# Fitting an antibody Fv to a cotton B3 domain

The target is a TF-B3 domain-containing protein from Gossypium (cotton), and the sequence may cover just one domain. The site combines a largely hydrophobic strand surface with neighboring loops and the N-terminal segment.

Target: MGGRGLVLVIQKTIFFSDINSTACRFSIPFSQVKTHDFLNEAEAKELDDKNPMQVWLLDPSMKGTSITLNKWVMGSSSLYVLTNTWNPIVKNNQLKKGDTVQLWSFRMNSLLCFALIKL

Starting Fv: VH: EVQLVESGAEVKKPGSSVKVSCKASGYSFSSMLLHWVRQAPGQGLEWMGGILPLLQIKYYAQKFQGRVTITADESTSTAYMELSSLRSEDTAVYYCARNYVDDEGDGPVWGQGTTVTVSS VL: QSALTQPASVSGSLGQSVTISCTGTSSDVGKKFAISWYQQHPGKAPNLMIYENSRFSGVSNRFSGSKSGNTASLTISGLQAEDEADYYCSSVNWGLKLVFGGGTKLTVL

In silico complex, binder last:
Amino acid sequence: MGGRGLVLVIQKTIFFSDINSTACRFSIPFSQVKTHDFLNEAEAKELDDKNPMQVWLLDPSMKGTSITLNKWVMGSSSLYVLTNTWNPIVKNNQLKKGDTVQLWSFRMNSLLCFALIKL
Amino acid sequence: EVQLVESGAEVKKPGSSVKVSCKASGYSFSSMLLHWVRQAPGQGLEWMGGILPLLQIKYYAQKFQGRVTITADESTSTAYMELSSLRSEDTAVYYCARNYVDDEGDGPVWGQGTTVTVSS
Amino acid sequence: QSALTQPASVSGSLGQSVTISCTGTSSDVGKKFAISWYQQHPGKAPNLMIYENSRFSGVSNRFSGSKSGNTASLTISGLQAEDEADYYCSSVNWGLKLVFGGGTKLTVL
């Protein structure tokens, strides 16, 4: 049984909608997610209840920012999204369509944190 | 079970460097945050920085930026903290500590502490 | 530098309750971030007592935590001699950096 530290949430290719400044969000489609176990039971319930969560994100340059995690349901599909402060991350890290990224989760004390790694 | 074992006490001269090791066992070293915290005699706890070894994520307190280097060797499950340009006020006990997750994880584990004495 | 302010000392008699405060600013500790409490006896490493107002496993129910605004509180009821120790609050600030309060020496009279 692996530790409860670092968890790979998703490896994905950056799509145009991830860098569209009007959309201002990073999508984590459930069909591509490696595991949902990056959330504890209370957090999963918050997102299921449509309550966005404030989390911490380290960008590819290891600069940290507060960002919003939410769950969206679109017909029969679901996704997690990172929203609100996403556009500066795209700009400051020159993320482009076709880039491959990994999103990892970890904890600093009880705080849910993410690290975005550009491959 | 989960253990953090630090290297032995050190006596150093001002201007030199010290490198403290922290050998981890009983958990997935590469996937967990490990912190360095020091405590000067009669003083409070002072966070120095930390590392998440698998992703090579390193964090430093601004006070120590430029003087502290934190590294990890995944093959030996050992973290290192090196503090350079030592001064008398760097005399302290240096702890490594594994981070914790909330109600799902094991609790935090602290090393036994390494006493570093800087004297002329 | 500590961004969390604690009283330097507090005291109480055996069997009484005491409360230790830990006050941050919104610029250094997010109102949304959890506060942890550590107990430290002389010559020993710190022990986690409270995280997010919850007792850590195995910690006596005499210890409880609360938070209101920018102030966290550790309450110790039914004071016992072994409660005499230093107590530190801790939080995460912006830039994902850990902070500790300056510590509070609890004296049991």

All structures here are computed, so every effect on binding is a prediction, not a measurement. Binder residues carry H: (heavy) or L: (light), target residues have no prefix, and numbering is sequential along each chain. Each design modifies the reference, the best design so far.

## Around Phe106 and Met108

Design 1 makes H:L33Q, H:L54V, H:G105E and L:E52N. Initially H:Leu33 rests on Phe106 and Met108, H:Leu54 meets Leu6 and Trp104, L:Glu52 hydrogen-bonds to Ser110, and H:Gly105 has no lasting contact. The design ranks far worse, with no reliable pose. A polar amide may suit the hydrophobic patch poorly, though no change is isolated.

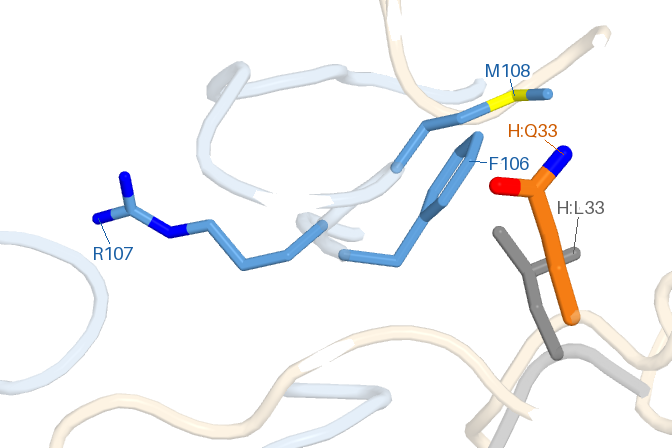
H:L33Q overlaid on the reference pose near Phe106 and Met108, with the old side chain gray, the new orange and target residues blue. Only one of the repeated predictions is pictured each time, with dashes for its possible hydrogen bonds; the discussion ignores those that don't recur across predictions.

Design 2 combines L:F33L, L:E52N, L:V92T and L:G95I. The original residues touch Leu111, Ser110, Met108 and, faintly, Trp56, respectively. Predicted affinity falls sharply, and the Fv cannot be placed with confidence. Added polarity beside Met108 or bulk at the glycine could contribute.

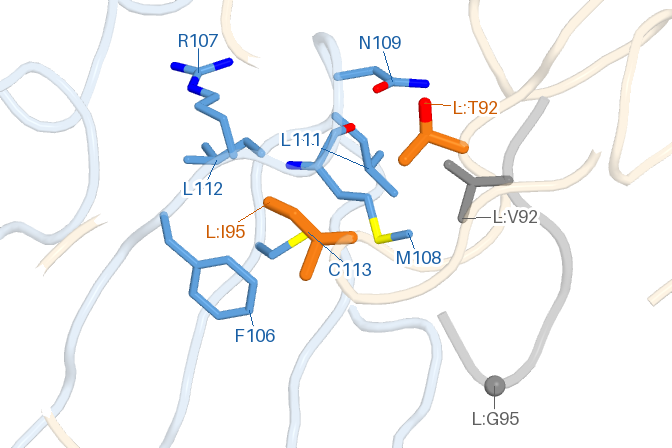
L:G95I and L:V92T overlaid on the reference pose near Met108, Asn109 and Leu111.

Design 3 introduces H:L52I, L:K32S and L:L98Y. H:Leu52 lies against Phe106 and L:Lys32 against Gln54, while L:Leu98 only grazes Met108 and Asn109. The calculation strongly favors this set, which becomes the reference. L:Tyr98 now covers Met108 and hydrogen-bonds to the Asn109 backbone, H:Ile52 reaches Leu6 as well as Phe106, and L:Ser32 keeps little contact with Gln54. Tyrosine plausibly helps by offering both a ring and a hydroxyl, but the gain belongs to the set.

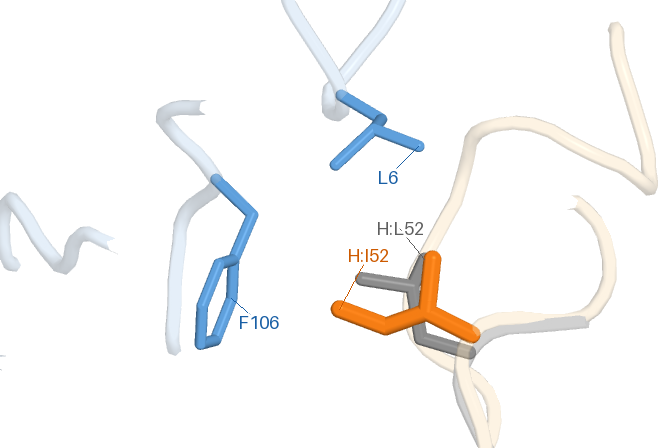
H:L52I beside Leu6 and Phe106.

## The strand face and its edges

Design 4 tries H:L55F, L:W94H, L:L96W and L:Y98W. H:Leu55 contacts Leu6 and Trp104, L:Trp94 meets Ser66, L:Leu96 nestles among Trp56, Leu58, Met108 and Cys113, and L:Tyr98 holds Met108 and Asn109. The combination is predicted to be severely damaging. No dependable pose emerges, perhaps because larger rings overfill occupied spaces.

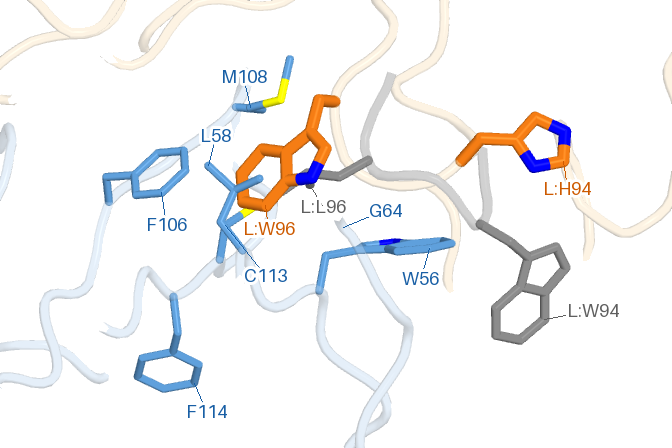
L:L96W and L:W94H with Trp56, Leu58, Met108 and Cys113.

Design 5 carries H:S31N, L:K31H and L:Y98M. H:Ser31 shares a backbone hydrogen bond with Leu6, L:Lys31 brushes Gln54, and L:Tyr98 engages Met108 and Asn109. It ranks far worse. The pose shifts, L:Met98 makes no stable contact, the Leu6 bond disappears, and H:Ile52 leaves Leu6 and Phe106. Losing the tyrosine's anchoring is a plausible cause.

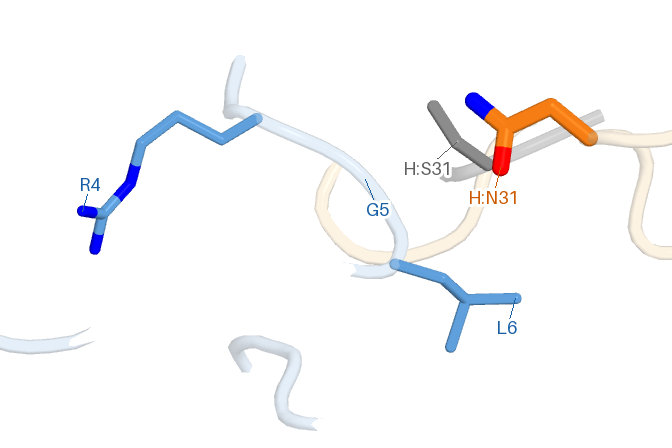
H:S31N near Arg4, Gly5 and Leu6.

Design 6 applies H:D106P, L:N93D, L:G95R and L:L96T. H:Asp106 has no regular partner, the L:Asn93 backbone bonds to Trp56, L:Gly95 skims Gly64, and L:Leu96 occupies its hydrophobic cluster. Predicted affinity falls steeply, leaving the pose uncertain. Smaller, more polar threonine may fill the leucine's place badly, although the neighboring new charges could also matter.

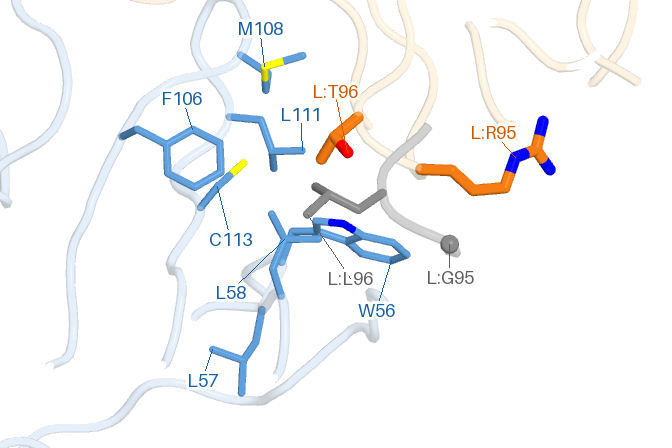
L:L96T and L:G95R with Trp56, Leu58, Met108 and Cys113.

Design 7 makes H:I52W, H:I57P, H:N99I and L:G95Y. H:Ile52 touches Leu6 and Phe106, H:Ile57 meets Met62, H:Asn99 bonds backbone to backbone with Asn109, and L:Gly95 lies near Gly64. The set is heavily disfavored and yields no trustworthy complex. Bulky rings may crowd the interface, and proline may distort CDR-H2.

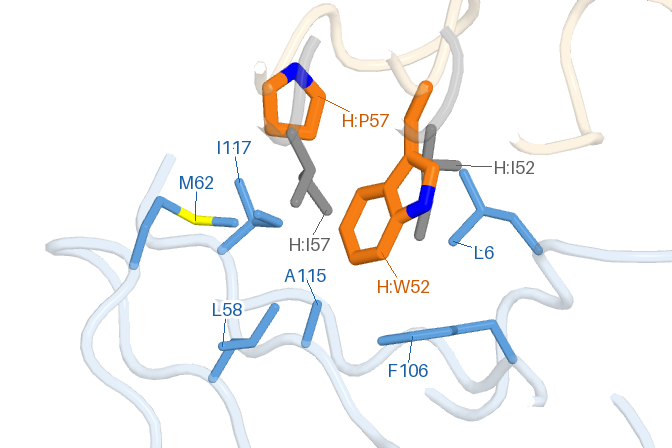
H:I52W and H:I57P with Leu6, Met62 and Phe106.

## The Asn109 loop and the Trp104 patch

Design 8 brings H:N99E, L:A34R, L:W94N and L:G95S. Beforehand, H:Asn99 bonds to Asn109 and L:Trp94 rests on Ser66, while L:Ala34 and L:Gly95 lightly touch Leu111 and Gly64, respectively. It ranks better and replaces design 3 as the reference. The H:Glu99 side chain lies along Met108 and bonds to the Asn109 backbone. L:Arg34 contacts Leu111 and bonds to Asn109 through its own backbone. L:Asn94 and L:Ser95 make only marginal contacts, and L:Glu52 loses its Ser110 bond. Fuller enclosure of the Asn109 loop may explain the gain.

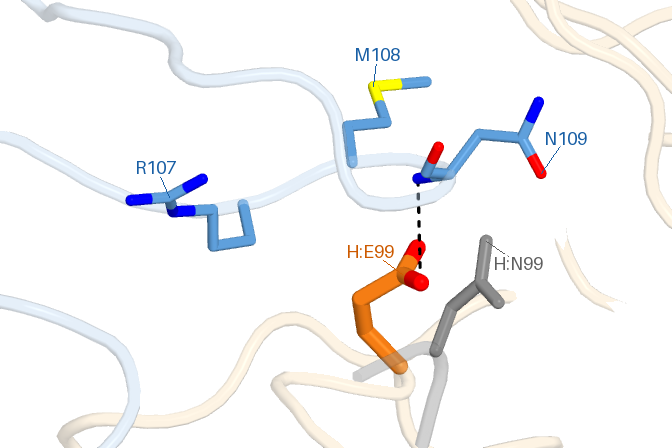
H:N99E beside Arg107, Met108 and Asn109.

Design 9 tests H:S28Q, H:L55K, L:S90N and L:K97W. H:Leu55 sits on Leu6 and Trp104, L:Ser90 grazes Asn109, L:Lys97 grazes Met108, and H:Ser28 has no steady partner. The changes are predicted to be tolerated, with no clear gain, so the reference stays. H:Lys55 keeps the leucine's contacts and adds Ile117, suggesting that its hydrocarbon stem can stand in for leucine.

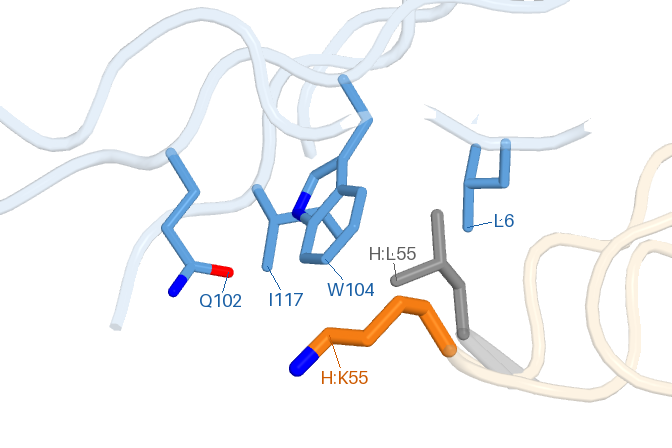
H:L55K with Leu6, Trp104 and Ile117.

Design 10 pairs H:E99L with L:S95Y. The glutamate holds Met108 and the Asn109 backbone, whereas the serine hardly reaches Gly64. Predicted affinity falls. H:Leu99 merely brushes Asn109, L:Tyr95 gains nothing, and H:Leu33 loses Met108. The inability of a leucine side chain to hydrogen-bond is a likely factor.

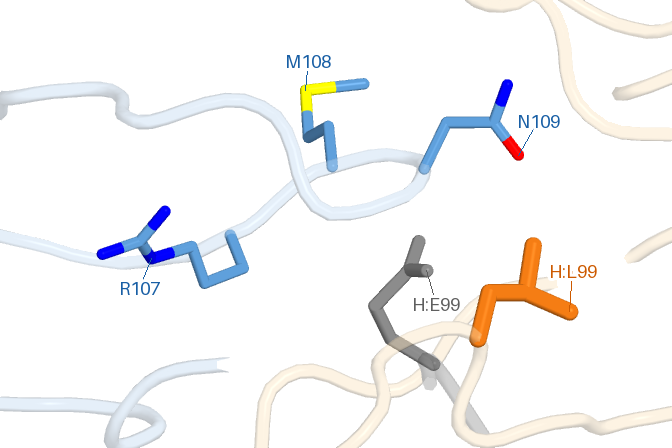
H:E99L beside Arg107, Met108 and Asn109.

## Around Leu6, Met62 and Gln54

Design 11 combines H:S31N, H:I57L and H:D106G. H:Ser31 bonds to Leu6, H:Ile57 touches Met62, and H:Asp106 remains unengaged. It ranks about level and is not kept. H:Leu57 reaches Met62 and Ile117, and H:Asn31 preserves the backbone bond, which suggests that H:S31N was not the main problem in design 5.

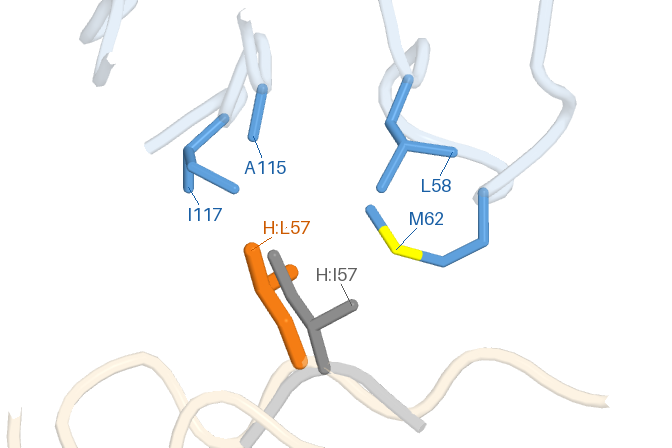
H:I57L with Leu58, Met62 and Ile117.

Design 12 introduces H:M32I, H:L55F and H:D106V. H:Met32 skims Arg4 and Gly5, H:Leu55 contacts Leu6 and Trp104, and H:Asp106 lacks a partner. The calculation strongly disfavors it. H:Phe55 retains the same neighbors and H:Leu33 loses Phe106, but the contacts do not explain so large a drop.

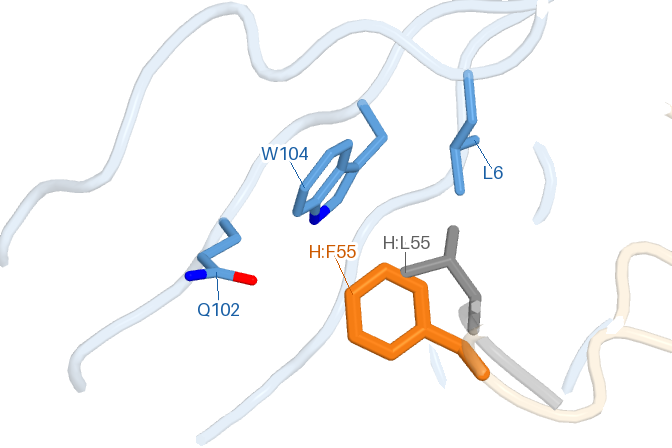
H:L55F with Leu6, Gln102 and Trp104.

Design 13 makes H:Y100S, L:S32G and L:V92L. H:Tyr100 lightly touches Arg107 and Ser110, L:Ser32 bonds to Gln54, and L:Val92 meets Met108, Asn109 and Leu111. Predicted affinity is essentially unchanged, and the reference stands. L:Leu92 keeps the valine's contacts, while H:Ser100 disengages and L:Gly32 gives up the Gln54 bond, which therefore seems dispensable.

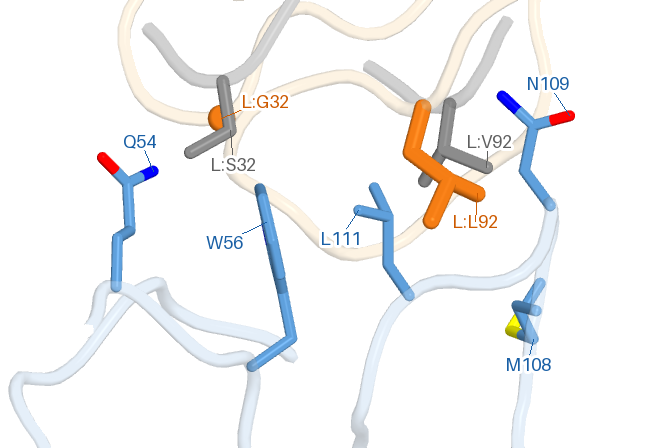
L:V92L and L:S32G with Gln54, Met108, Asn109 and Leu111.

Design 14 joins H:I57L, at the Met62 contact, to H:D103E, at a position without lasting contact. Both are predicted to be tolerated, but neither is carried forward. H:Leu57 touches Leu58 and Met62, so either aliphatic isomer appears to fit.

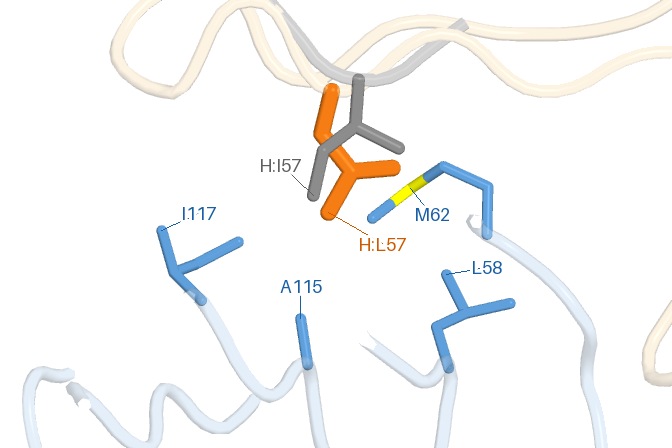
H:I57L with Leu58, Met62, Ala115 and Ile117.

Design 15 applies H:D106P and L:V29F to residues that do not consistently touch the target. The ranking hardly moves, and design 8 remains the reference. Neither new residue engages the target, probably explaining the indifference.

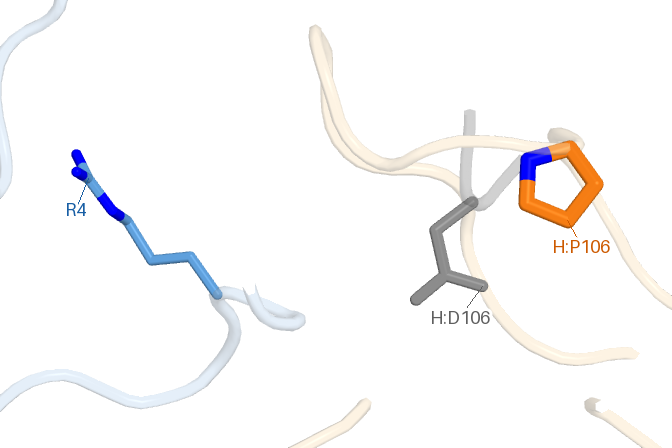
H:D106P shown with Arg4.

## From Phe106 to Leu111

Design 16 carries H:G26V, H:Y59K, L:R34H and L:N93H. H:Gly26 has no stable contact, H:Tyr59 rests on Leu58, L:Arg34 holds Asn109 and Leu111, and L:Asn93 grazes Trp56. It ranks worse. H:Lys59 and L:His34 add hydrogen bonds to the Met62 and Asn109 backbones, respectively, yet H:Ser31 loses its Leu6 bond, H:Leu33 loses Phe106, and L:Val92 loses Leu111. These losses may outweigh the new bonds.

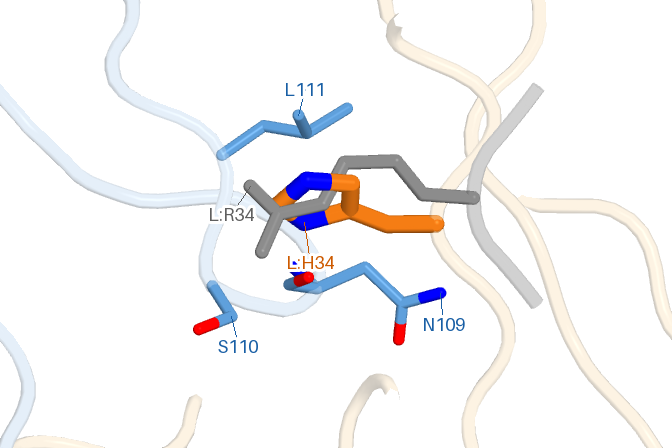
L:R34H beside Asn109, Ser110 and Leu111.

Design 17 pairs H:L33M with H:L54K. H:Leu33 lies on Phe106 and Met108, and H:Leu54 on Leu6 and Trp104. Predicted affinity rises, and both changes are kept. H:Met33 retains its partners, while H:Lys54 keeps only Leu6. Nearby, H:Glu99 gains Arg107 and H:Tyr100 gains Ser110. Flexible methionine may let CDR-H3 settle closer, though its effect cannot be separated from the lysine's.

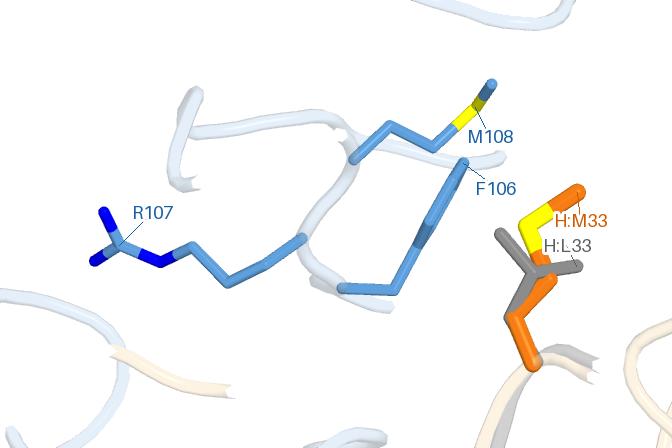
H:L33M with Phe106, Arg107 and Met108.

## The whole interface

Design 17 is the best overall, ranking far better than the start, with a confidently predicted interface. It carries H:L33M, H:L52I, H:L54K, H:N99E, L:K32S, L:A34R, L:W94N, L:G95S and L:L98Y.

Final Fv: VH: EVQLVESGAEVKKPGSSVKVSCKASGYSFSSMMLHWVRQAPGQGLEWMGGIIPKLQIKYYAQKFQGRVTITADESTSTAYMELSSLRSEDTAVYYCAREYVDDEGDGPVWGQGTTVTVSS VL: QSALTQPASVSGSLGQSVTISCTGTSSDVGKSFRISWYQQHPGKAPNLMIYENSRFSGVSNRFSGSKSGNTASLTISGLQAEDEADYYCSSVNNSLKYVFGGGTKLTVL

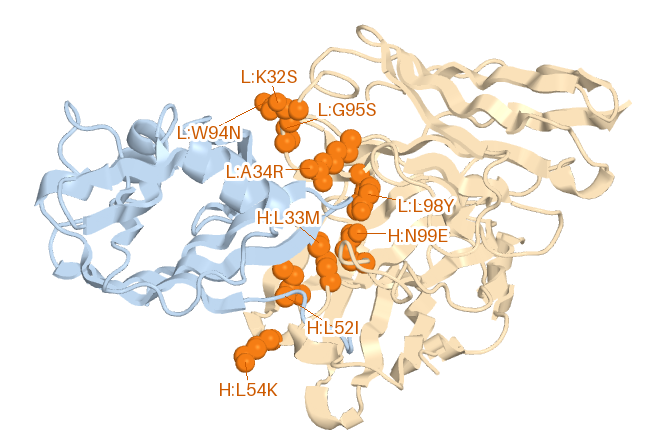
The final complex, with the target pale blue, the binder pale orange and side chains that differ from the start as orange spheres.

The predictions favor medium-sized nonpolar side chains over the hydrophobic face: H:Met33 on Phe106 and Met108, H:Ile52 on Leu6 and Phe106, and L:Leu96 among Trp56, Leu58, Met108 and Cys113. They accept isoleucine or leucine at H:57, valine or leucine at L:92, and leucine or lysine at H:55.

Around Asn109, they favor residues that combine close contact with hydrogen bonding. H:Glu99 and L:Tyr98 cover Met108 while bonding to the Asn109 backbone, and L:Arg34 adds bonds to the same loop. H:Ser31 holds Leu6 through its backbone.

Disfavored designs include those with aromatics at H:52 or H:55, bulky residues at L:95, a hydrophobic residue at H:99, or replacements for L:Leu96 or L:Tyr98. Because these changes always come with others, each is a pattern to avoid rather than an isolated cause.